# Fitting a minibinder to an antibiotic biosynthesis monooxygenase

The surface covered by this 92-residue minibinder spans helices, strands and loops, mixing hydrophobic side chains with charged groups and exposed backbone. It belongs to an antibiotic biosynthesis monooxygenase from Xanthomonadaceae. All structures and outcomes here are computed rather than measured, and real binding may differ.

Target sequence: MKLDDWFGGANIVEARAKIVAILTAKPGQARALEELLRGMVAPSRAEPGNLRWDIWQDSAEPGRFVLDELYRDQAAVAAHRGTAHFQHYLAVIDTLAQRQAHVVLPFVVADLVPAPSTREPKPGDAT

Starting binder: SVSGKIASDLSAAEKAALRMKFLKQFNKLEAGLVKSRLKLQLLRIAKSKASGKDRKELKKAIKKTEAKIKRLRKQYAALQAEVRAKGFKNLV

A model of the two together, with the target as the first chain:
């Protein structure tokens, strides 16, 4: 059996790409950080390969933000990093915040198999 | 050429060019790591369901993928060290 047969023609390596970032404002910088992040939203969402660019705020620490980013693939992440708005963000972010940014991949859970798509129980199936 | 200089010695244009060179290398290594690590997870699941010849082939593919990940992690660490030695703080 060839390895490509195990993964089919739709190569799993073209799966979506995700970034999670945690940004904690330095003392006195929370408003400047918020302004920077608000300015990133529209340009990032306008990128052809962007699927999500959302800002979440820590429920207890108002100066801590979480970026929830989703892209079509790793090439879209590379394109994001080449944009002027990302390069500006990267040039100033360390003056405003402590930053953790992670590109993450799906962790496959073998005991949680997705149900076949589109099949719903029919009246006879409910036993 | 700018290959022997650190960032503090470079013009703005030279810094931008060198930075983009490092970013391209970083993006390639990162994409390779993501791809290979996901492939490894799927190979391990497939091996758990396989027997005989298929299981043996999957064991070989797993070892090859593990070796590739080890090489990519080493290259990634070396790139990070070179970036730092050249005076760049953040690529991504």
């Amino acid at each position: 059996m060839k390895l490509d047969d195990w993964f089919g023609g739709a190569n799993i390596v073209e799966a979506r790409a995700k970034i999670v970032a945690i940004l904690t404002a330095k003392p006195g910088q929370a408003r400047a950080l918020e302004e920077l992040l608000r300015g990133m939203v529209a340009p990032s969402r306008a990128e052809p390969g962007n699927l999500r660019w959302d800002i979440w705020q820590d429920s207890a620490e108002p100066g801590r933000f979480v970026l929830d980013e989703l892209y079509r693939d790793q090439a879209a992440v590379a394109a994001h990093r080449g944009t002027a708005h990302f390069q500006h963000y990267l040039a100033v972010i360390d003056t405003l915040a402590q930053r953790q940014a992670h590109v993450v991949l799906p962790f496959v859970v073998a005991d949680l198999v997705p149900a076949p798509s589109t099949r719903e129980p029919k009246p006879g199936d409910a036993t | 050429s700018v290959s022997g200089k650190i960032a503090s010695d470079l013009s703005a244009a030279e810094k931008a060019a060198l930075r983009m060179k490092f970013l391209k290398q970083f993006n390639k290594l990162e994409a390779g790591l993501v791809k290979s690590r996901l492939k490894l997870q799927l190979l391990r699941i497939a091996k758990s369901k396989a027997s005989g010849k298929d299981r043996k082939e999957l064991k070989k593919a797993i070892k090859k993928t593990e070796a590739k990940i080890k090489r990519l992690r080493k290259q990634y660490a070396a790139l990070q060290a070179e970036v730092r030695a050249k005076g760049f703080k953040n690529l991504v």

Each step changes the parent, the best binder so far.

## Step 1: L to F at position 23, K to E at 35, Q to E at 41, L to M at 42

Binder L23 touches target R81, K35 touches V13, and L42 touches F7 and I12. Binder Q41 hydrogen-bonds to the target backbone at P106 and V108. True or false: these changes weaken binding?

Prediction: True, it becomes weaker. F23 adds target F86 and L90, but E35 loses its contact and M42 loses I12. E41 forfeits both hydrogen bonds, plausibly because glutamate lacks glutamine's donor group.

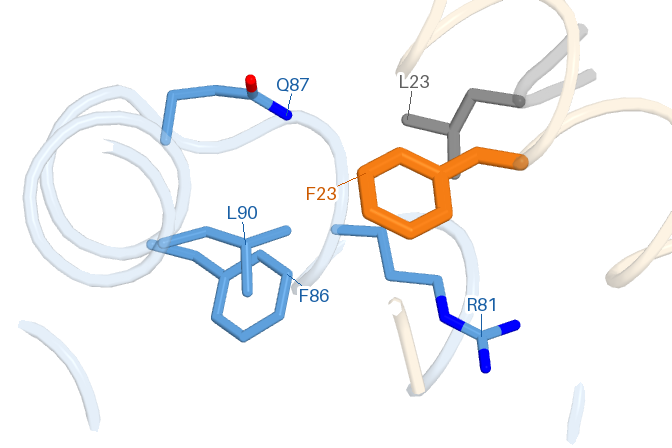
L to F at position 23, old side chain gray and new orange, with target R81, F86, Q87 and L90 in blue. In every panel, a dashed line is a polar contact in that particular model; some don't hold up in repeat predictions, and the text doesn't count them.

## Step 2: R to V at position 19, L to M at 43, D to N at 54, L to I at 91

Binder R19 hydrogen-bonds to target Q87, while L43 touches F7, D54 touches W6, and L91 grazes target F86 and L90. Would these changes disrupt binding?

Prediction: No, binding looks undisturbed, and the parent stays. V19 loses the hydrogen bond, M43 switches to target L3, and N54 keeps W6. The bond to Q87 seems dispensable.

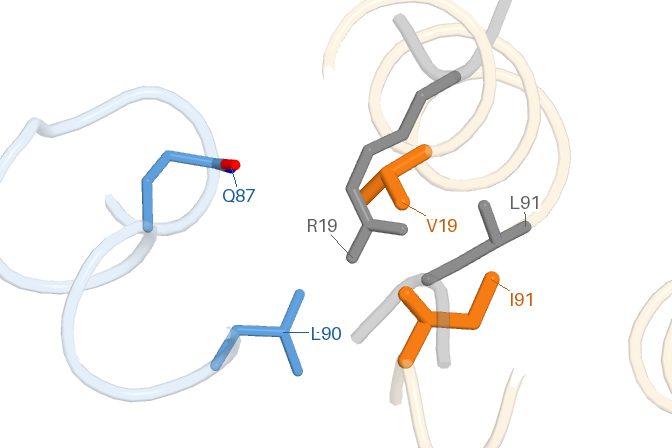
R to V at position 19 and L to I at 91, with target Q87 and L90.

## Step 3: E to Y at position 30, L to Y at 42, A to Y at 46, L to I at 58

Binder E30 forms a salt bridge with target R81, L42 touches F7 and I12, and A46 and L58 touch W6. Will the variant engage the target more strongly?

Prediction: No, less strongly. Y42 and Y46 reach target V113, and Y46 hydrogen-bonds to the P114 backbone. Losing the salt bridge and position 58's contact with W6 may outweigh those gains.

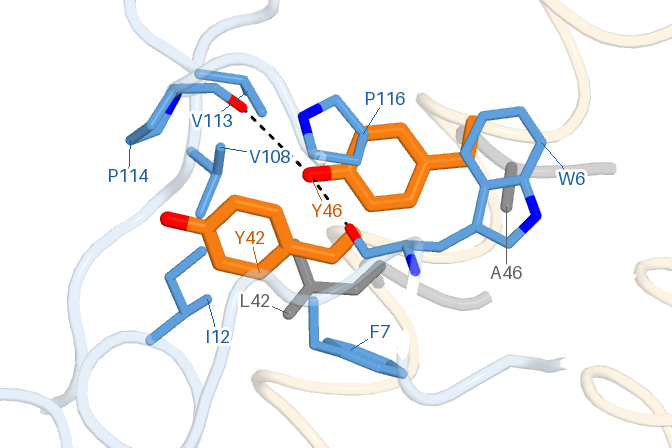
L to Y at position 42 and A to Y at 46, with target W6, F7, V113 and P114.

## Step 4: L to E at position 23, L to V at 43, L to A at 58, V to I at 92

Binder L23 and V92 rest against target R81, L43 against F7, and L58 against W6. A colleague expects poorer binding. Do you agree?

Prediction: Yes, binding is poorer. A58 and I92 keep their partners, but E23 and V43 only brush the target, suggesting a cost from lost hydrophobic packing.

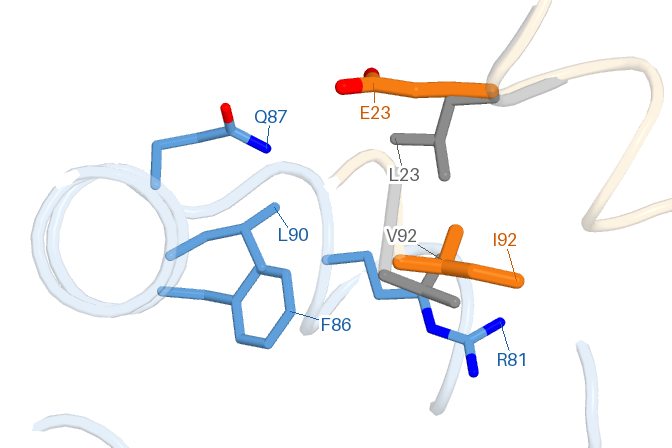
V to I at position 92 and L to E at 23, with target R81, F86, Q87 and L90.

## Step 5: Q to R at position 41, D to M at 54

Binder Q41 bonds to the target backbone and touches F107 and V108, while D54 touches target W6. Would the variant bind more weakly or more strongly?

Prediction: More weakly, most likely. R41 keeps the P106 bond but loses the V108 bond and F107 contact, and M54 leaves W6. Arginine may be too long for this target loop.

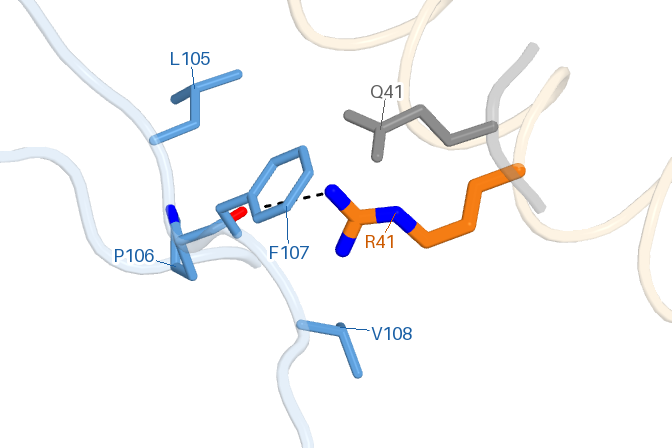
Q to R at position 41, with target L105, P106, F107 and V108.

## Step 6: Q to F at position 41, I to Q at 45

Binder Q41 bonds to that same loop, and I45 lies against target V108. True or false: these changes weaken binding?

Prediction: True, it weakens. F41 touches V108, but its ring cannot replace the hydrogen bonds, and Q45 finds no lasting partner. Either loss could be responsible.

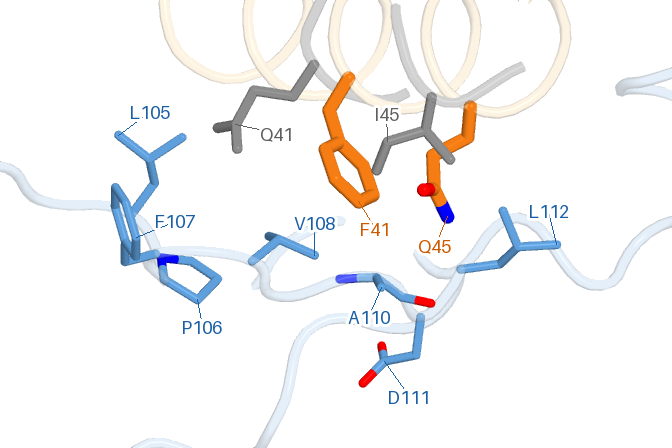
Q to F at position 41 and I to Q at 45, with target P106, F107 and V108.

## Step 7: L to V at position 42, K to Y at 89, N to D at 90, L to G at 91

Binder L42 touches target F7 and I12, and N90 hydrogen-bonds to target D94. Binder K89 and L91 make little contact. Would these changes disrupt binding?

Prediction: Yes, binding is disrupted. Binder Y89 gains target D94 and R99, but V42 loses I12, and the binder's tail loses its hydrogen bonds to D94 and R99. Aspartate may repel D94, and glycine may loosen the tail.

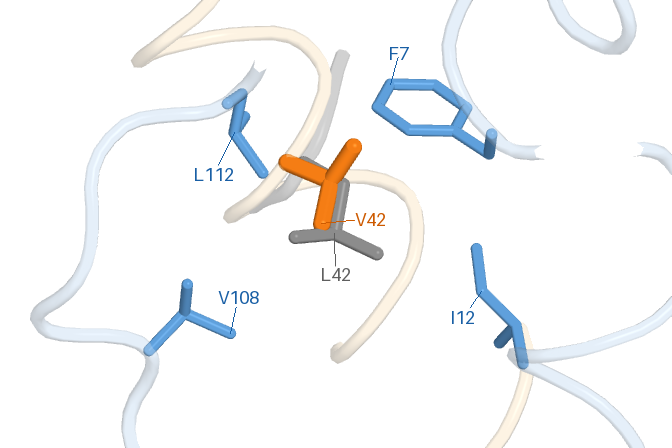
L to V at position 42, with target F7, I12, V108 and L112.

## Step 8: A to T at position 31, K to L at 39, L to D at 58, V to Q at 92

Binder A31, L58 and V92 touch target Q74, W6 and R81 respectively, while K39 has no stable partner. Will the variant engage more strongly?

Prediction: No, less strongly. The binder shifts and L39 reaches W6, but D58 leaves W6 and Q92 leaves R81. Polar replacements may suit these packing positions poorly.

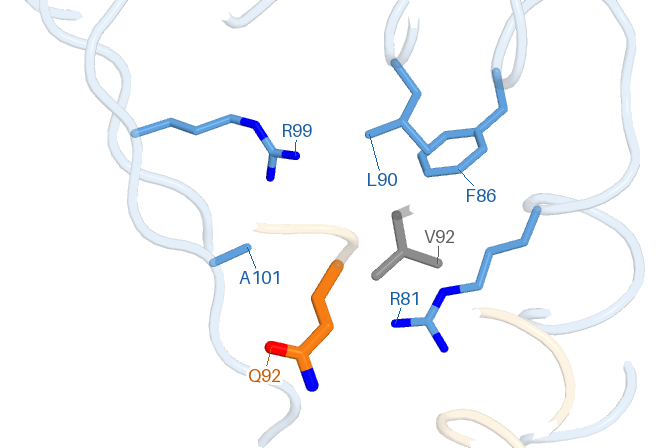
V to Q at position 92, with target R81, F86 and R99.

## Step 9: N to T at position 27, V to F at 34, L to Y at 38, N to Q at 90

Binder N27 and N90 hydrogen-bond to target R81 and D94 respectively. V34 touches only target Q74, and L38 skims the surface. My colleague suspects this variant binds more poorly. Is that so?

Prediction: No, it binds more strongly and becomes the parent. In a shifted pose, F34 touches target A15, A17, Q74, V103, V104 and L105, while Y38 covers I12, A15, L105 and P106. T27 keeps the R81 bond, and Q90 bonds to the target's R99 backbone. The rings probably fill underused hydrophobic space, though no change is tested alone.

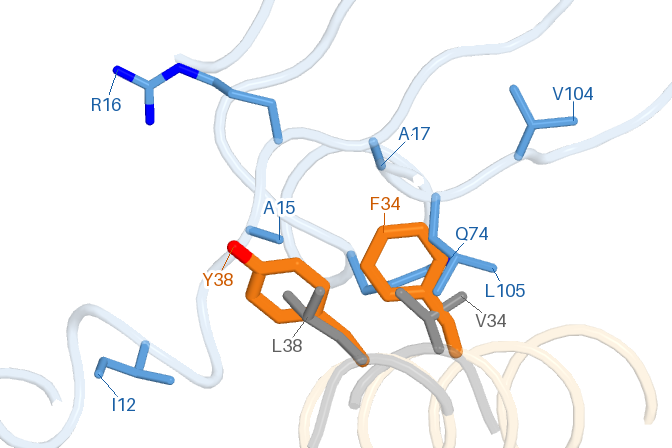
V to F at position 34 and L to Y at 38, with target I12, A15, A17, Q74 and L105.

## Step 10: L to F at position 23, K to E at 35, R to N at 37, A to G at 46

Binder L23 touches target R81, K35 grazes Q74, R37 touches L105, and A46 meets W6 and F7. Would binding be weaker or stronger?

Prediction: Weaker, most likely. F23 adds target G82, but binder T27 loses its R81 bond and G46 scarcely reaches W6 and F7. Glycine may also destabilize the helix.

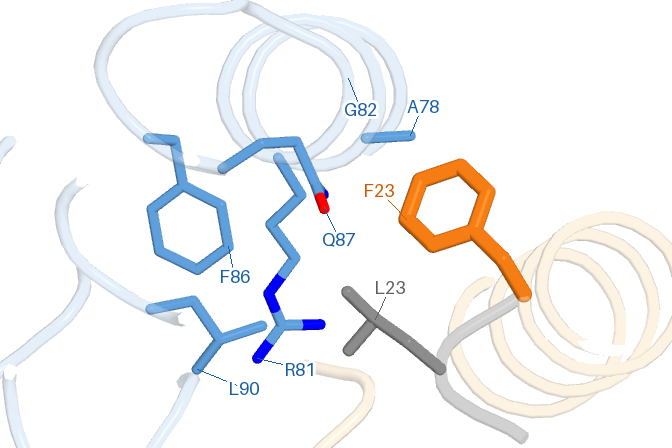
L to F at position 23, with target A78, R81, G82 and F86.

## Step 11: F to L at position 34, A to N at 46

Binder F34 spans the target patch from A15 and A17 to L105, and A46 meets target W6 and F7. True or false: these changes weaken binding?

Prediction: True, it becomes weaker. L34 misses A15 and A17, and N46 bonds to the W6 backbone but loses F7. Reduced hydrophobic coverage is a likely cause.

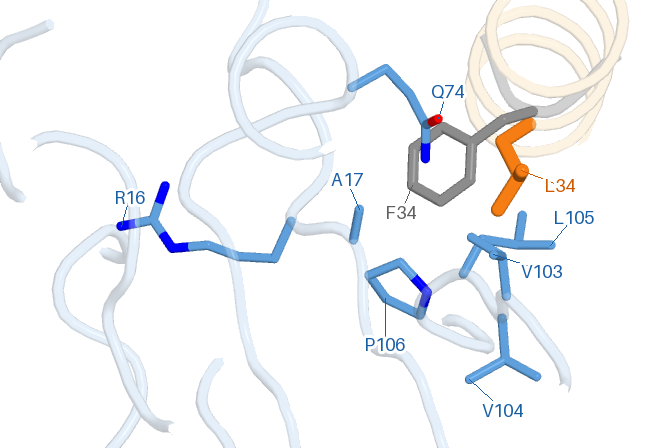
F to L at position 34, with target A17, Q74, V103 and L105.

## Step 12: R to W at position 19, F to L at 26, K to H at 35, K to N at 53

Binder R19 now touches target L90 and forms a salt bridge with D94. Binder F26, K35 and K53 make little or no contact. Would these changes disrupt binding?

Prediction: Yes, binding suffers. H35 bonds to the target's V13 backbone and W19 keeps L90, but the salt bridge disappears, which may explain the decline.

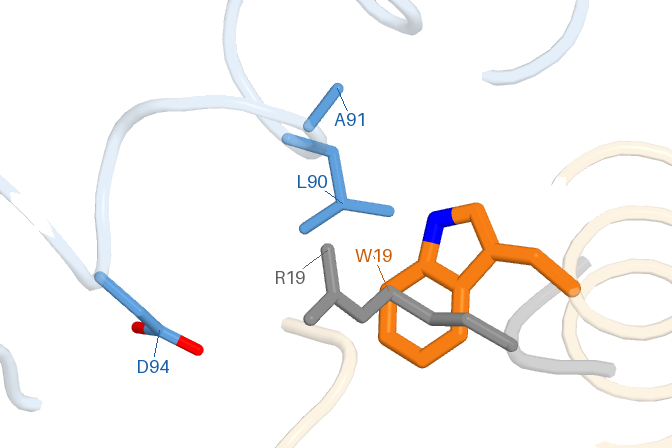
R to W at position 19, with target L90, A91 and D94.

## Step 13: A to S at position 50, L to V at 91

In the binder's loops, A50 touches target W6 and L91 grazes target L90. Will the variant engage more strongly?

Prediction: No, about as strongly, so the parent stays. Both replacements preserve those contacts, suggesting tolerance for modest changes here.

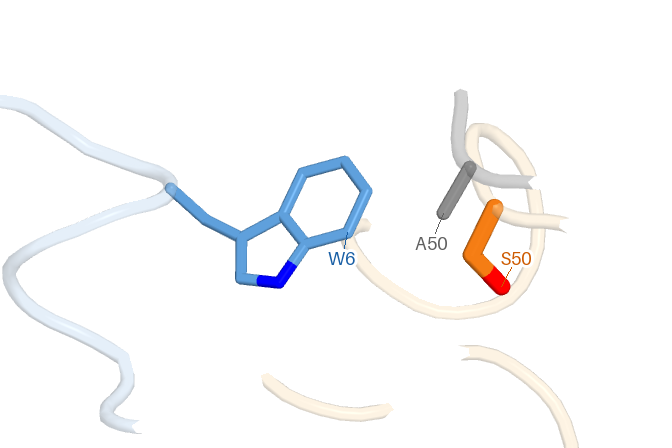
A to S at position 50, with target W6.

## Step 14: F to N at position 34, Q to L at 41, D to A at 54, L to R at 91

Binder F34 covers the hydrophobic patch and Q41 bonds to the target loop. D54 touches target M1 and W6, and L91 grazes target L90. Is a colleague right to expect poorer binding?

Prediction: Yes, far poorer. No reliable bound arrangement emerges, so new contacts cannot be read. Removing the ring and the hydrogen-bonding amide together plausibly costs two anchors.

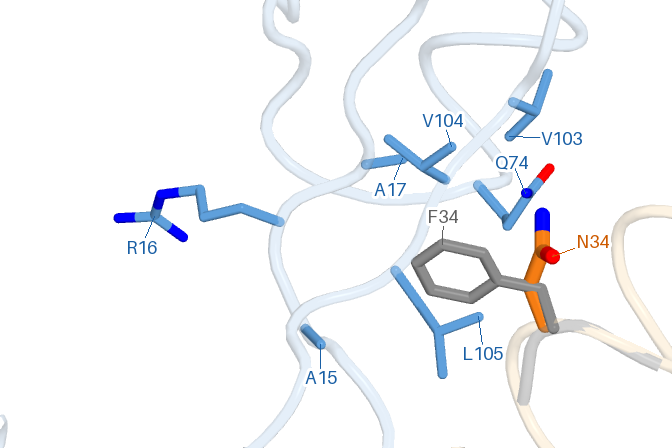
F to N at position 34, overlaid on the parent's pose, with target A15, A17, V103 and L105.

## Step 15: T to E at position 27, L to V at 42, G to Q at 52, V to Y at 92

Binder T27 hydrogen-bonds to target R81, which V92 also touches. L42 meets target F7 and I12, while G52 has no stable partner. Would binding be weaker or stronger?

Prediction: Much weaker, most likely. Y92 bonds to R81, but binder E27 and L23 both lose contact with it. The larger side chains may disturb packing around this arginine, despite glutamate's complementary charge.

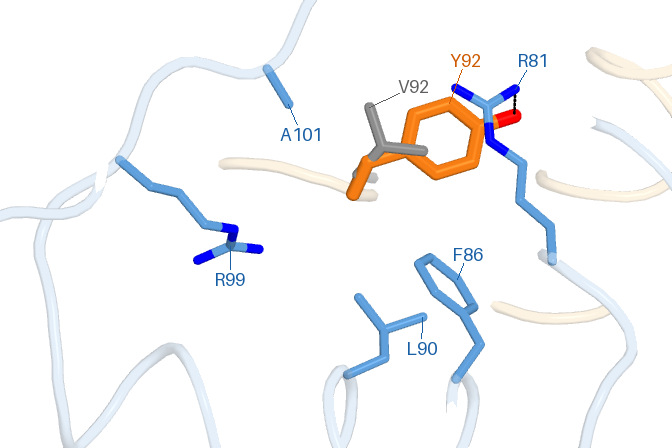
V to Y at position 92, with target R81, F86 and R99.

## Step 16: A to L at position 16, K to A at 86

Neither binder residue consistently touches the target. True or false: these changes weaken binding?

Prediction: False, binding strengthens, and both changes are kept. L16 brushes target Q87, L90 and A91, while binder A86 remains without a partner. Binder L23 and V92 gain target F86, so the benefit may be indirect; the changed residues' own contacts do not readily explain it.

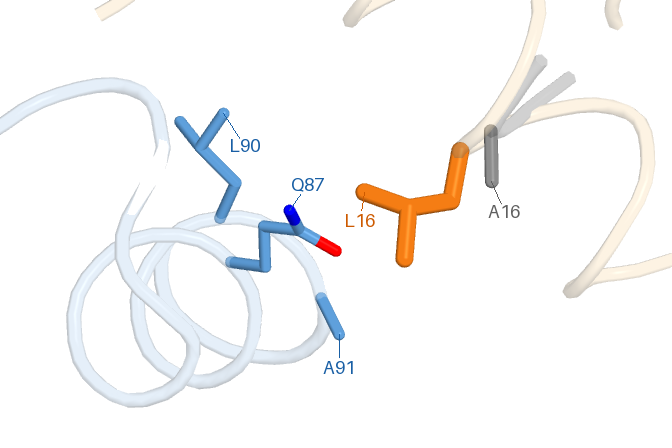
A to L at position 16, with target Q87, L90 and A91.

## What this target wants from a binder

The best design carries the changes from steps 9 and 16 and is predicted to bind far better than the start.

Final binder: SVSGKIASDLSAAEKLALRMKFLKQFTKLEAGLFKSRYKLQLLRIAKSKASGKDRKELKKAIKKTEAKIKRLRKQYAALQAEVRAAGFKQLV

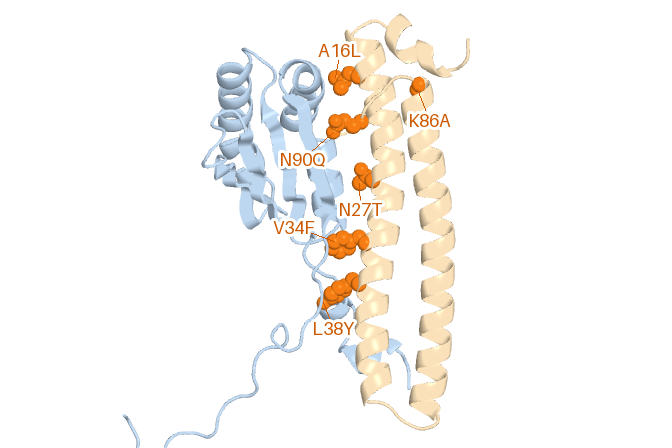
The final complex, target pale blue and binder pale orange, with side chains that differ from the start as orange spheres.

The predictions favor a binder helix with aromatic rings at 34 and 38 over the target's A15 and L105 patch, and glutamine at 41 bonding to the target backbone at P106 and V108. Around target R81, they favor leucine at 23, threonine at 27 and glutamate at 30. Nonpolar binder residues at 42, 43, 46 and 58 cover target L3, W6 and F7. Binder R19 pairs with target D94, while binder Q90 and V92 hold target R99.

The predictions disfavor variants that shrink position 34, replace Q41, or put acidic residues at 23, 27 or 58, although each such change comes with others. New contacts elsewhere generally fail to make up for disturbing these positions.